Changing a minibinder against a KEOPS complex subunit

The target is a KEOPS complex subunit from Caldiarchaeum subterraneum: MPAPPANSVIKIFFEDAETAQTVYRSIKPDDKPLPKGLLVETSVEGSTITVSVDCSRGLASLLATVDDILRMAALSEKVYKTMKTTNI

The starting binder, our first baseline, is: SREEFRRLIRRFRRVMEESSEDAGEDERWRRRRRARQLEFLLEMMEKYPETFDETFDLLLEVFSPEERELTKDVMEEMMELLKKEKKKKKKQ

The two are predicted to dock like this:
């Protein structure tokens, strides 16, 4: 039996629009299919990324998905800042 | 060379994706997604070899012990190639 639907909306605020765009390109899903019962939508506007996750695969699946997205966003931001600071 | 680095990056992605075959559907999808994201980052990092040591260390912090072991050989080859590129710059 499928788990009840759950939703999470995450807003991530960045220093500037360039950082947000770089992180967005790293974390947005490509065109590969998602598992049944999972929908991830990602958008960027200005310096903010919005991630919407709809999940009916169980709470553990939702939390793992959100955790992975946040860790990869943080990594992408650190990498970009390191490259930008050194190569001004 | 850039072509050698890109070959190693593609091999990295294949290793990550193939290692997920025994995992459940959720874990397979997350590993494939992570492999693609790390491939994108590695390609961006390769363009700036002066910072690659530092950014590579940041990238490794995301890996689980299992993922580190699975990708160990390809990561060592990337580091060896970086050392060759640094030696070429010194001679110039």
């Amino acid at each position: 039996m499928p788990a009840p639907p759950a939703n999470s909306v995450i807003k991530i605020f960045f220093e500037d629009a360039e950082t947000a765009q770089t992180v967005y390109r790293s974390i947005k899903p490509d065109d590969k299919p998602l598992p049944k019962g999972l929908l991830v939508e990602t958008s960027v506007e200005g310096s903010t990324i919005t991630v919407s996750v709809d999940c009916s695969r169980g709470l553990a699946s939702l939390l793992a998905t959100v955790d992975d997205i946040l860790r990869m966003a943080a990594l992408s931001e650190k990498v970009y800042k390191t490259m930008k600071t050194t190569n001004i | 060379s850039r072509e050698e680095f890109r070959r190693l990056i593609r091999r990295f992605r294949r290793v990550m994706e193939e290692s997920s075959e025994d995992a459940g559907e959720d874990e397979r999808w997350r590993r494939r997604r992570r492999a693609r994201q790390l491939e994108f980052l590695l390609e961006m990092m390769e363009k700036y070899p002066e910072t690659f040591d530092e950014t590579f260390d940041l990238l490794l912090e995301v890996f689980s012990p299992e993922e580190r072991e699975l990708t160990k050989d390809v990561m060592e080859e990337m580091m060896e190639l970086l050392k060759k590129e640094k030696k070429k710059k010194k001679k110039q």

Every structure and binding change here comes from a model's prediction of the interface, and none is measured.

1. With Phe40Trp/Met44Tyr, this binder is predicted to grip the target less well. Both positions lie on the binder's second helix. Phe40 rests against target Arg25 and Ser26, whereas tryptophan only grazes Arg25. Tyrosine keeps Met44's contact with target Met83 but loses Thr22. The larger rings may fit this surface poorly, though we cannot separate their effects.

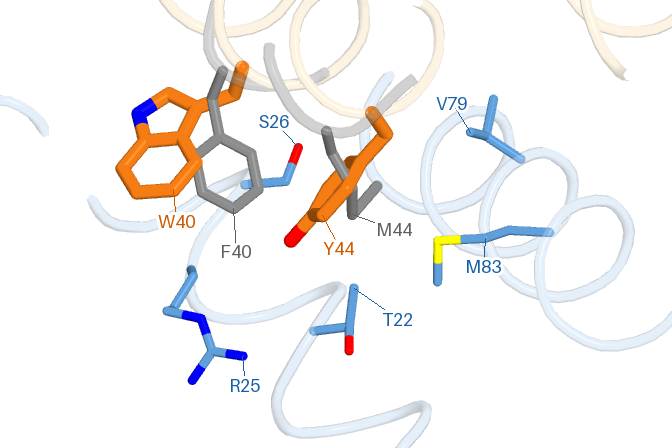
Phe40Trp/Met44Tyr near target Thr22, Arg25, Ser26 and Met83, with old side chains gray, new ones orange and target residues blue. Throughout, dashed lines are the polar contacts of just the one model drawn; some don't hold up in repeat predictions, and the text doesn't count them.

2. Predicted affinity after Trp29Pro/Arg32Tyr is sharply reduced. On the second helix, Trp29 covers target Leu34, Pro35, Leu38 and Thr65, and proline reaches only Leu34 and Pro35. Tyr32 meets target Lys32, where arginine has no steady partner. Contacts also shift along the helix, with binder Leu41 leaving target Leu75, so the cost need not come from the missing ring.

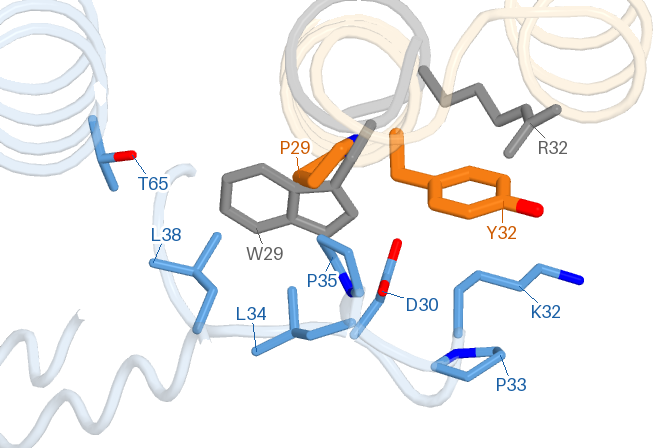
Trp29Pro/Arg32Tyr beside target Lys32, Leu34, Pro35, Leu38 and Thr65.

3. In the Met45Ile/Glu50Tyr mutant, the modelled interaction is strongly disfavoured. Met45, on the second helix, lies against target Val79, and isoleucine loses that contact, perhaps because it branches so near the backbone. On the third helix, Tyr50 settles against target Asn87, which glutamate hardly reaches, but binder Thr55 comes away from target Thr82.

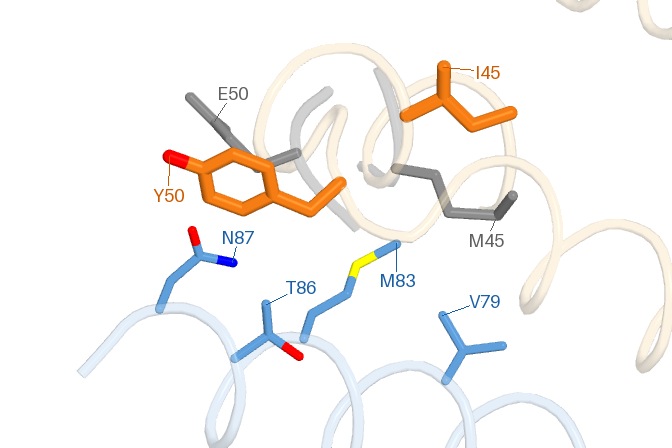
Met45Ile/Glu50Tyr with target Val79, Met83, Thr86 and Asn87.

4. For Trp29Leu/Leu58Ile, the computed verdict is strongly destabilizing for binding. Leu29 keeps target Leu34 and Pro35 but gives up Leu38 and Thr65, and binder Arg30 leaves target Ala64. On the third helix, Ile58 touches target Lys78 and Val79 just as leucine does. The visible losses cluster around position 29, but either change could be responsible.

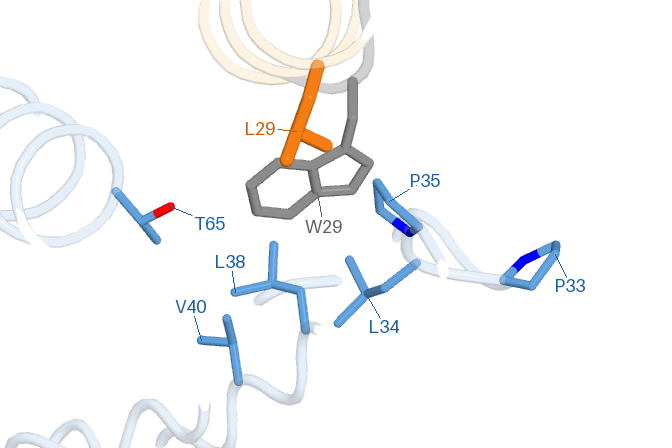
Trp29Leu near target Leu34, Pro35, Leu38 and Thr65.

5. With Gln37Val, the binder is predicted to grip the target better. Gln37, midway along the second helix, hydrogen-bonds to the backbone of target Ile27 and leans on Met72. Valine keeps only the Met72 contact, while binder Arg36 gains a hydrogen bond to the backbone of target Lys28. This change stands alone, so it earns the credit: a compact nonpolar group probably suits these greasy neighbours better than an amide. It enters the baseline.

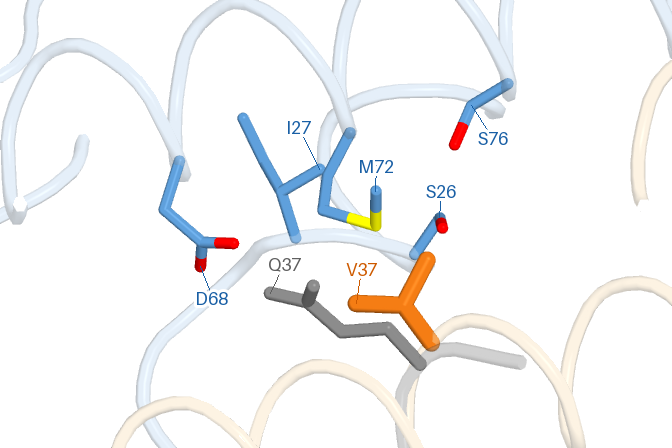
Gln37Val with target Ser26, Ile27 and Met72.

6. Expected affinity after Glu54Pro/Thr55Ile is reduced. These third-helix positions keep their partners: target Thr82 for both, and Val79 for position 55. The contacts therefore don't explain the result. Proline lacks the backbone hydrogen a helix needs, so strain is one possibility.

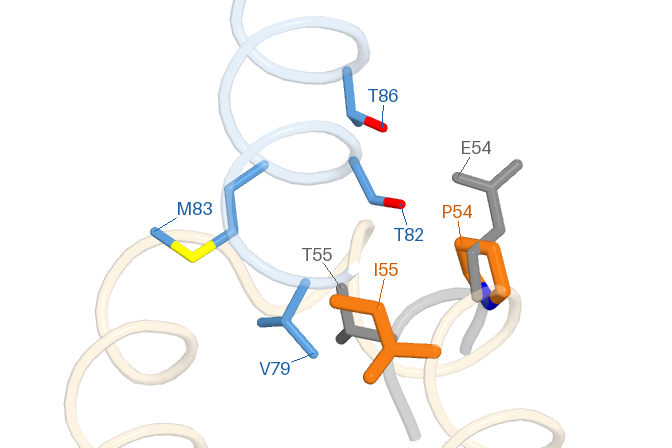
Glu54Pro/Thr55Ile beside target Val79 and Thr82.

7. Under Trp29Leu/Arg34Thr, the predicted interaction is heavily disfavoured. In the baseline, Trp29 covers the target patch around Leu34 and Pro35, while Arg34, also on the second helix, forms a salt bridge with target Asp68 and rests on Met72. Threonine has no charge to offer that aspartate. The model cannot place this mutant reliably, so its new contacts are unknown.

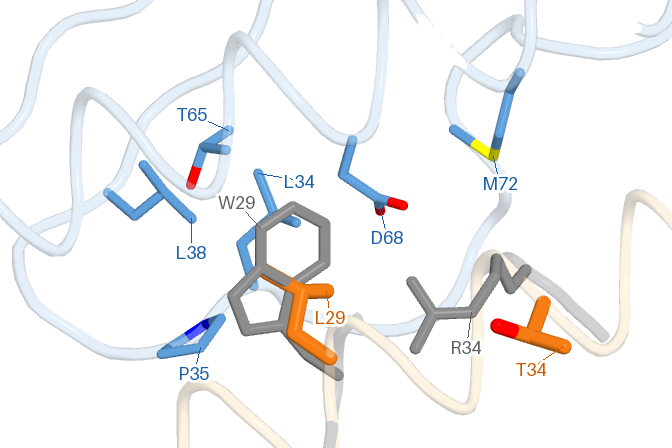
Trp29Leu/Arg34Thr with target Leu34, Pro35, Asp68 and Met72.

8. Met44Pro/Leu59Met comes out as strongly destabilizing for modelled binding. Met44 reaches target Thr22, Tyr80 and Met83, and proline retains only Met83. Position 59, on the third helix, skims target Leu75 with either side chain. Despite some gains around target Thr82 and Thr86, binder Met45 leaves target Val79 and binder Glu25 loses its salt bridge to target Arg57. Such distant effects suggest that proline disturbs the second helix.

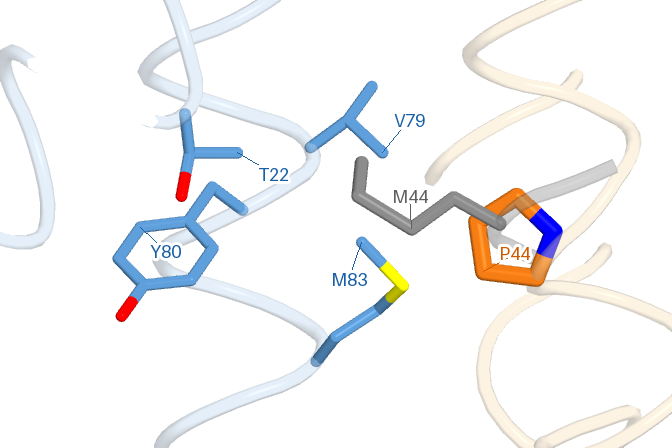
Met44Pro near target Thr22, Tyr80 and Met83.

9. With Arg30Ile/Val62Leu, the predicted grip is far weaker. On the second helix, Ile30 still touches target Ala64 and Asp68, but removes a positive charge beside that aspartate. On the third, Leu62 keeps target Leu75 and trades Met72 for Arg71. Binder Arg34 now sits near that same target arginine, and binder Leu58 leaves target Val79. Poorer charge pairing and shifted packing may both contribute.

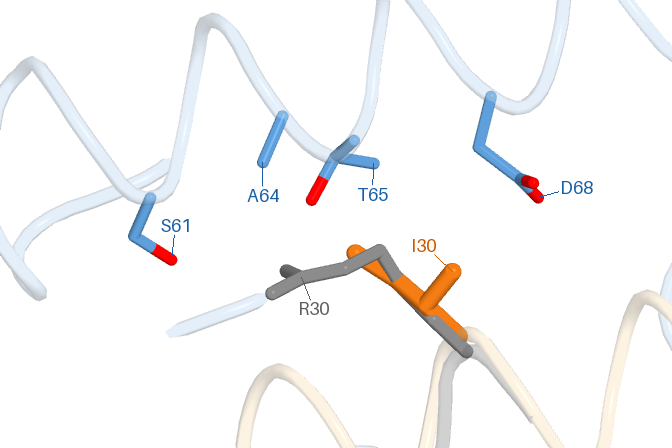
Arg30Ile beside target Ala64 and Asp68.

10. Computed affinity after Met45Leu/Thr51Ala is improved. Leu45 keeps methionine's contacts with target Val79 and Met83. On the third helix, Thr51 touches target Thr86, whereas alanine lies against Thr82 and Met83. Binder Glu50 picks up target Thr86, though binder Leu58 loses target Val79. Both new residues favour helices, and the smaller alanine may allow a closer fit. We carry both into the baseline without knowing which matters more.

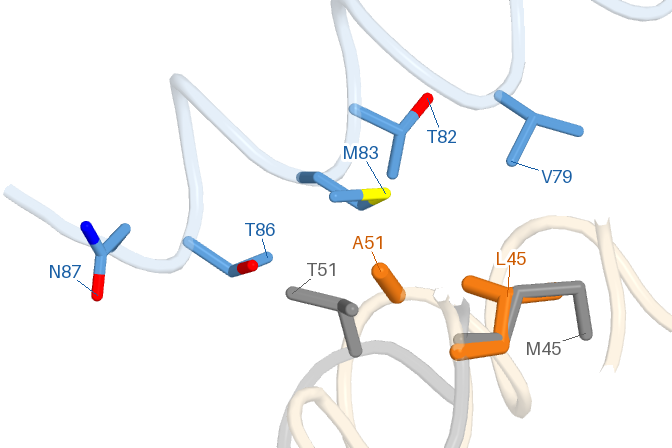
Met45Leu/Thr51Ala with target Val79, Thr82, Met83 and Thr86.

11. Under Met44Glu/Glu50Gln, the predicted interaction is essentially unaffected. Glu44 keeps target Met83 and loses Thr22, and Gln50 touches target Thr86 as glutamate does. Tyrosine and proline at position 44 also lose Thr22, so that loss alone seems not to explain their results. This position may tolerate a flexible chain, even a charged one. The baseline stays.

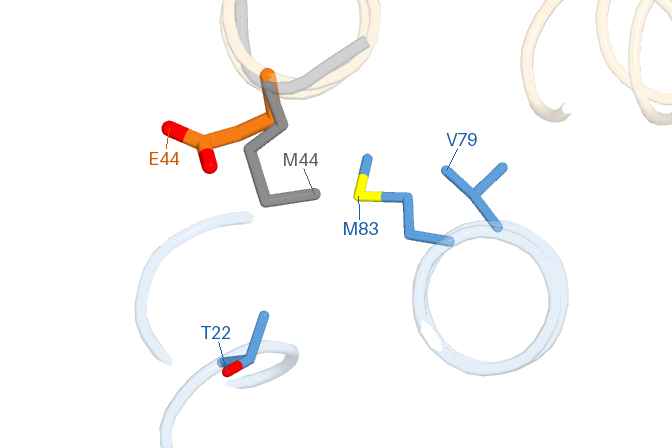
Met44Glu near target Thr22 and Met83.

12. The predicted verdict on Leu38Thr/Phe40Ile is strongly destabilizing for binding. In the baseline, Leu38 only brushes target Met72 and Leu75, while Phe40 lies on Arg25 and Ser26. The mutant has no trustworthy placement from which to read contacts. Losing the flat ring may matter, as may adding side chains that branch near the backbone and so weaken the second helix.

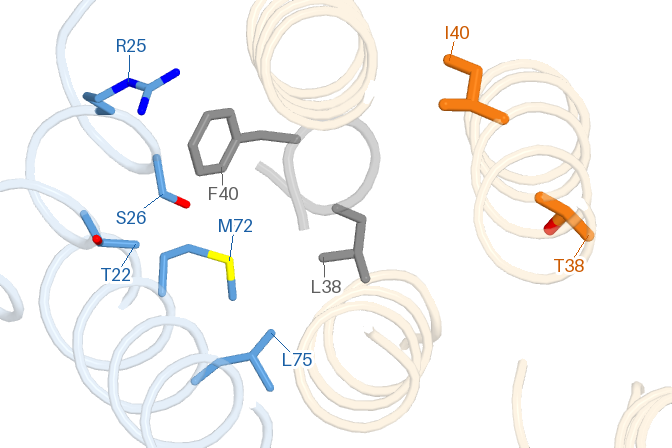
Leu38Thr/Phe40Ile laid onto the baseline's pose, with target Arg25, Ser26, Met72 and Leu75.

13. With Leu41Tyr/Tyr48Asn, the binder is expected to hold the target less well. Leu41, on the second helix, sits against target Leu75, Ser76 and Val79. Tyrosine drops Leu75, adds Ser26 and Tyr80, and hydrogen-bonds to Ser76, but binder Leu45 loses target Val79. In the following loop, Tyr48 covers target Met83 and Asn87, whereas asparagine scarcely reaches Asn87. The new hydrogen bonding apparently fails to repay the lost packing.

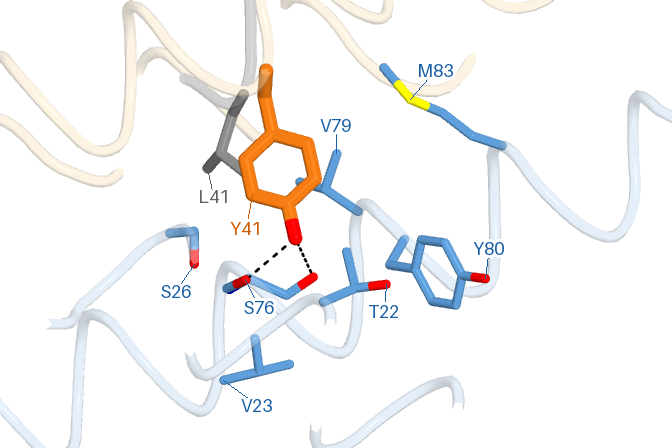
Leu41Tyr among target Ser26, Ser76, Val79 and Tyr80.

14. Modelled affinity after Asp26Glu/Tyr48Pro is greatly reduced. In the loop before the second helix, Glu26 preserves aspartate's salt bridge to target Arg57 and hydrogen bond to Ser61. Pro48 keeps target Met83 but loses Asn87, and binder Leu45 comes off target Val79 and Met83. That points toward the proline, although the longer acid is not tested alone.

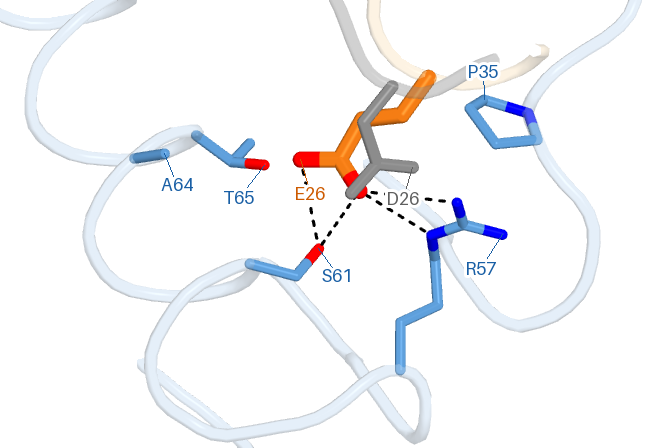
Asp26Glu beside target Arg57 and Ser61.

15. In the Asp26Arg/Arg36Leu mutant, the computed interaction is strongly disfavoured. Asp26 pairs with target Arg57, which an arginine would be expected to repel. Arg36, on the second helix, forms a salt bridge with target Asp30 and a hydrogen bond to the Lys28 backbone, and leucine's side chain can do neither. Both new residues lack steady target contacts, and the binder docks differently, suggesting that these charge pairs help position it.

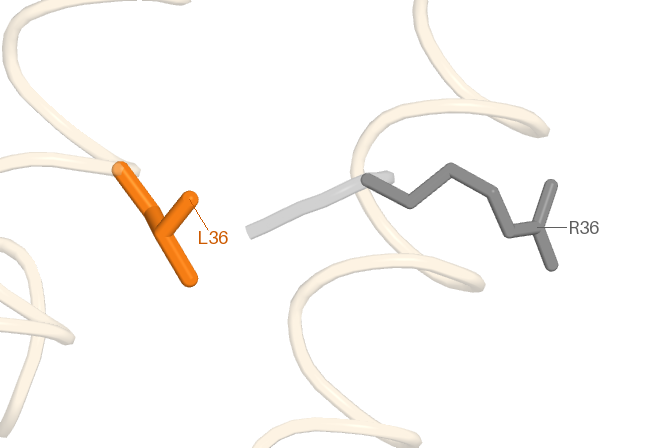
Arg36Leu, with the old binder laid onto the new pose and no target residue close enough to draw.

16. Asp26Ser/Leu41Tyr is predicted to be strongly destabilizing for binding. Ser26 only grazes target Arg57 and Ser61, losing the salt bridge and hydrogen bond. Tyr41 this time keeps just Val79 of leucine's target partners, so its earlier hydrogen bonding is not dependable. Binder Leu45 again leaves target Val79, which hints that the ring crowds its neighbour.

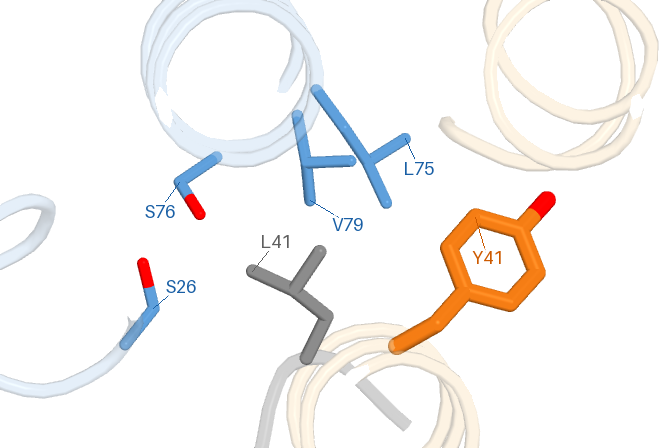
Leu41Tyr with target Ser26, Leu75, Ser76 and Val79.

17. With Tyr48Met/Glu54Gly, the modelled grip is weaker. Met48 keeps target Met83 and Asn87 and adds Thr86. Gly54 all but loses glutamate's contact with target Thr82, and binder Ala51 moves from that threonine to Thr86. Glycine may loosen the third helix, or methionine may be a poor substitute for the ring.

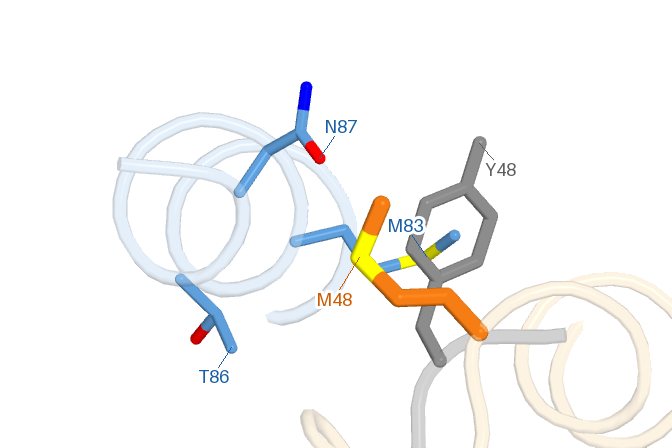
Tyr48Met near target Met83, Thr86 and Asn87.

18. Predicted affinity after Val15Ala/Tyr48His is reduced. Position 15, on the first helix, has no steady target contact with either residue. His48 keeps target Met83 but loses Asn87. The smaller ring may cover this end of the target helix less well, although alanine could also affect the binder's own packing.

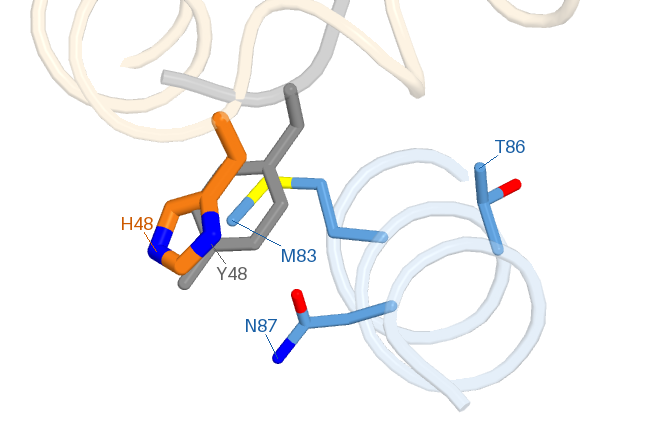
Tyr48His with target Met83, Thr86 and Asn87.

19. Under Ser19Ala/Trp29Pro, the predicted interaction is favoured, and both changes join the baseline. Position 19, on the first helix, stays clear of the target. Pro29 keeps only target Pro35, surrendering Leu34, Leu38, Val40 and Thr65. Yet binder Arg32, Arg33 and Val37 gain contacts with target Lys32, Met72 and Ile27, respectively. Proline is often comfortable near a helix's start and may let this one settle differently, while alanine may steady the first helix. Trp29Pro fares far worse alongside Arg32Tyr on the starting baseline, so its effect may depend on context.

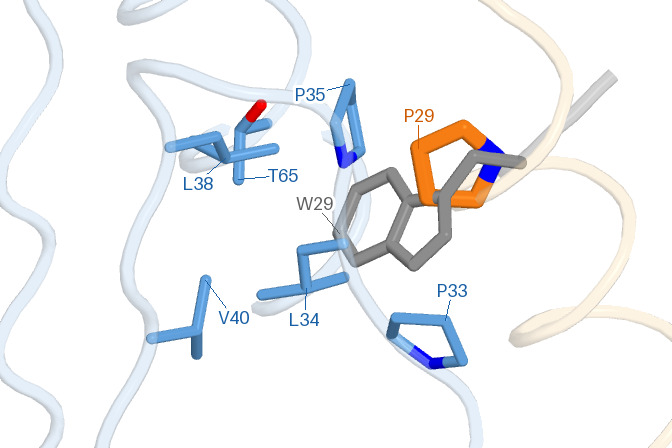
Trp29Pro beside target Leu34, Pro35, Leu38, Val40 and Thr65.

The best design overall carries Ser19Ala/Trp29Pro/Gln37Val/Met45Leu/Thr51Ala. Its interface is confidently modelled, and it is predicted to bind far better than the start: SREEFRRLIRRFRRVMEEASEDAGEDERPRRRRRARVLEFLLEMLEKYPEAFDETFDLLLEVFSPEERELTKDVMEEMMELLKKEKKKKKKQ

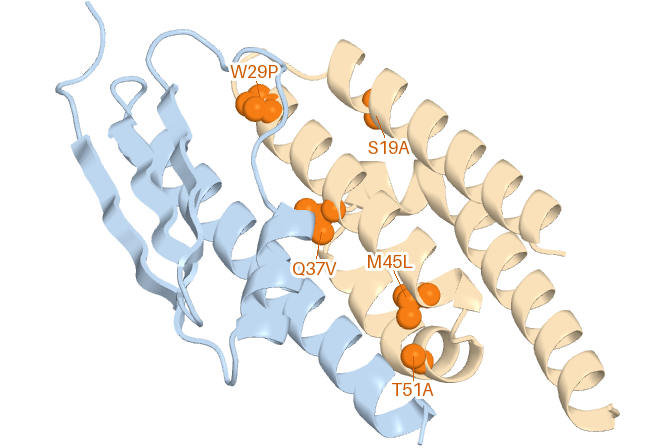
The final complex, with the target pale blue, the binder pale orange and side chains that differ from the start as orange spheres.

So what does this target want? The predictions favour a nonpolar strip on the binder's second and third helices. Compact Val37, the only change tested alone, meets target Ile27 and Met72. Leu41, Leu45, small Ala51 and Val62 follow the target helix from Met72 to Met83. Aromatic Phe40 covers target Arg25 and Ser26, and Tyr48 covers target Met83 and Asn87.

They also favour keeping complementary charges: binder Glu25 and Asp26 against target Arg57, binder Arg33 and Arg34 against target Asp68, and binder Arg36 against target Asp30. Position 44 appears more forgiving, and position 29 can do without its large ring in a suitable setting.

The predictions argue against removing those charges, enlarging the side chains at 40 and 41, replacing Tyr48, or putting proline at 44 or 54 or glycine at 54. Each warning rests on paired changes, so treat it as a lead to test.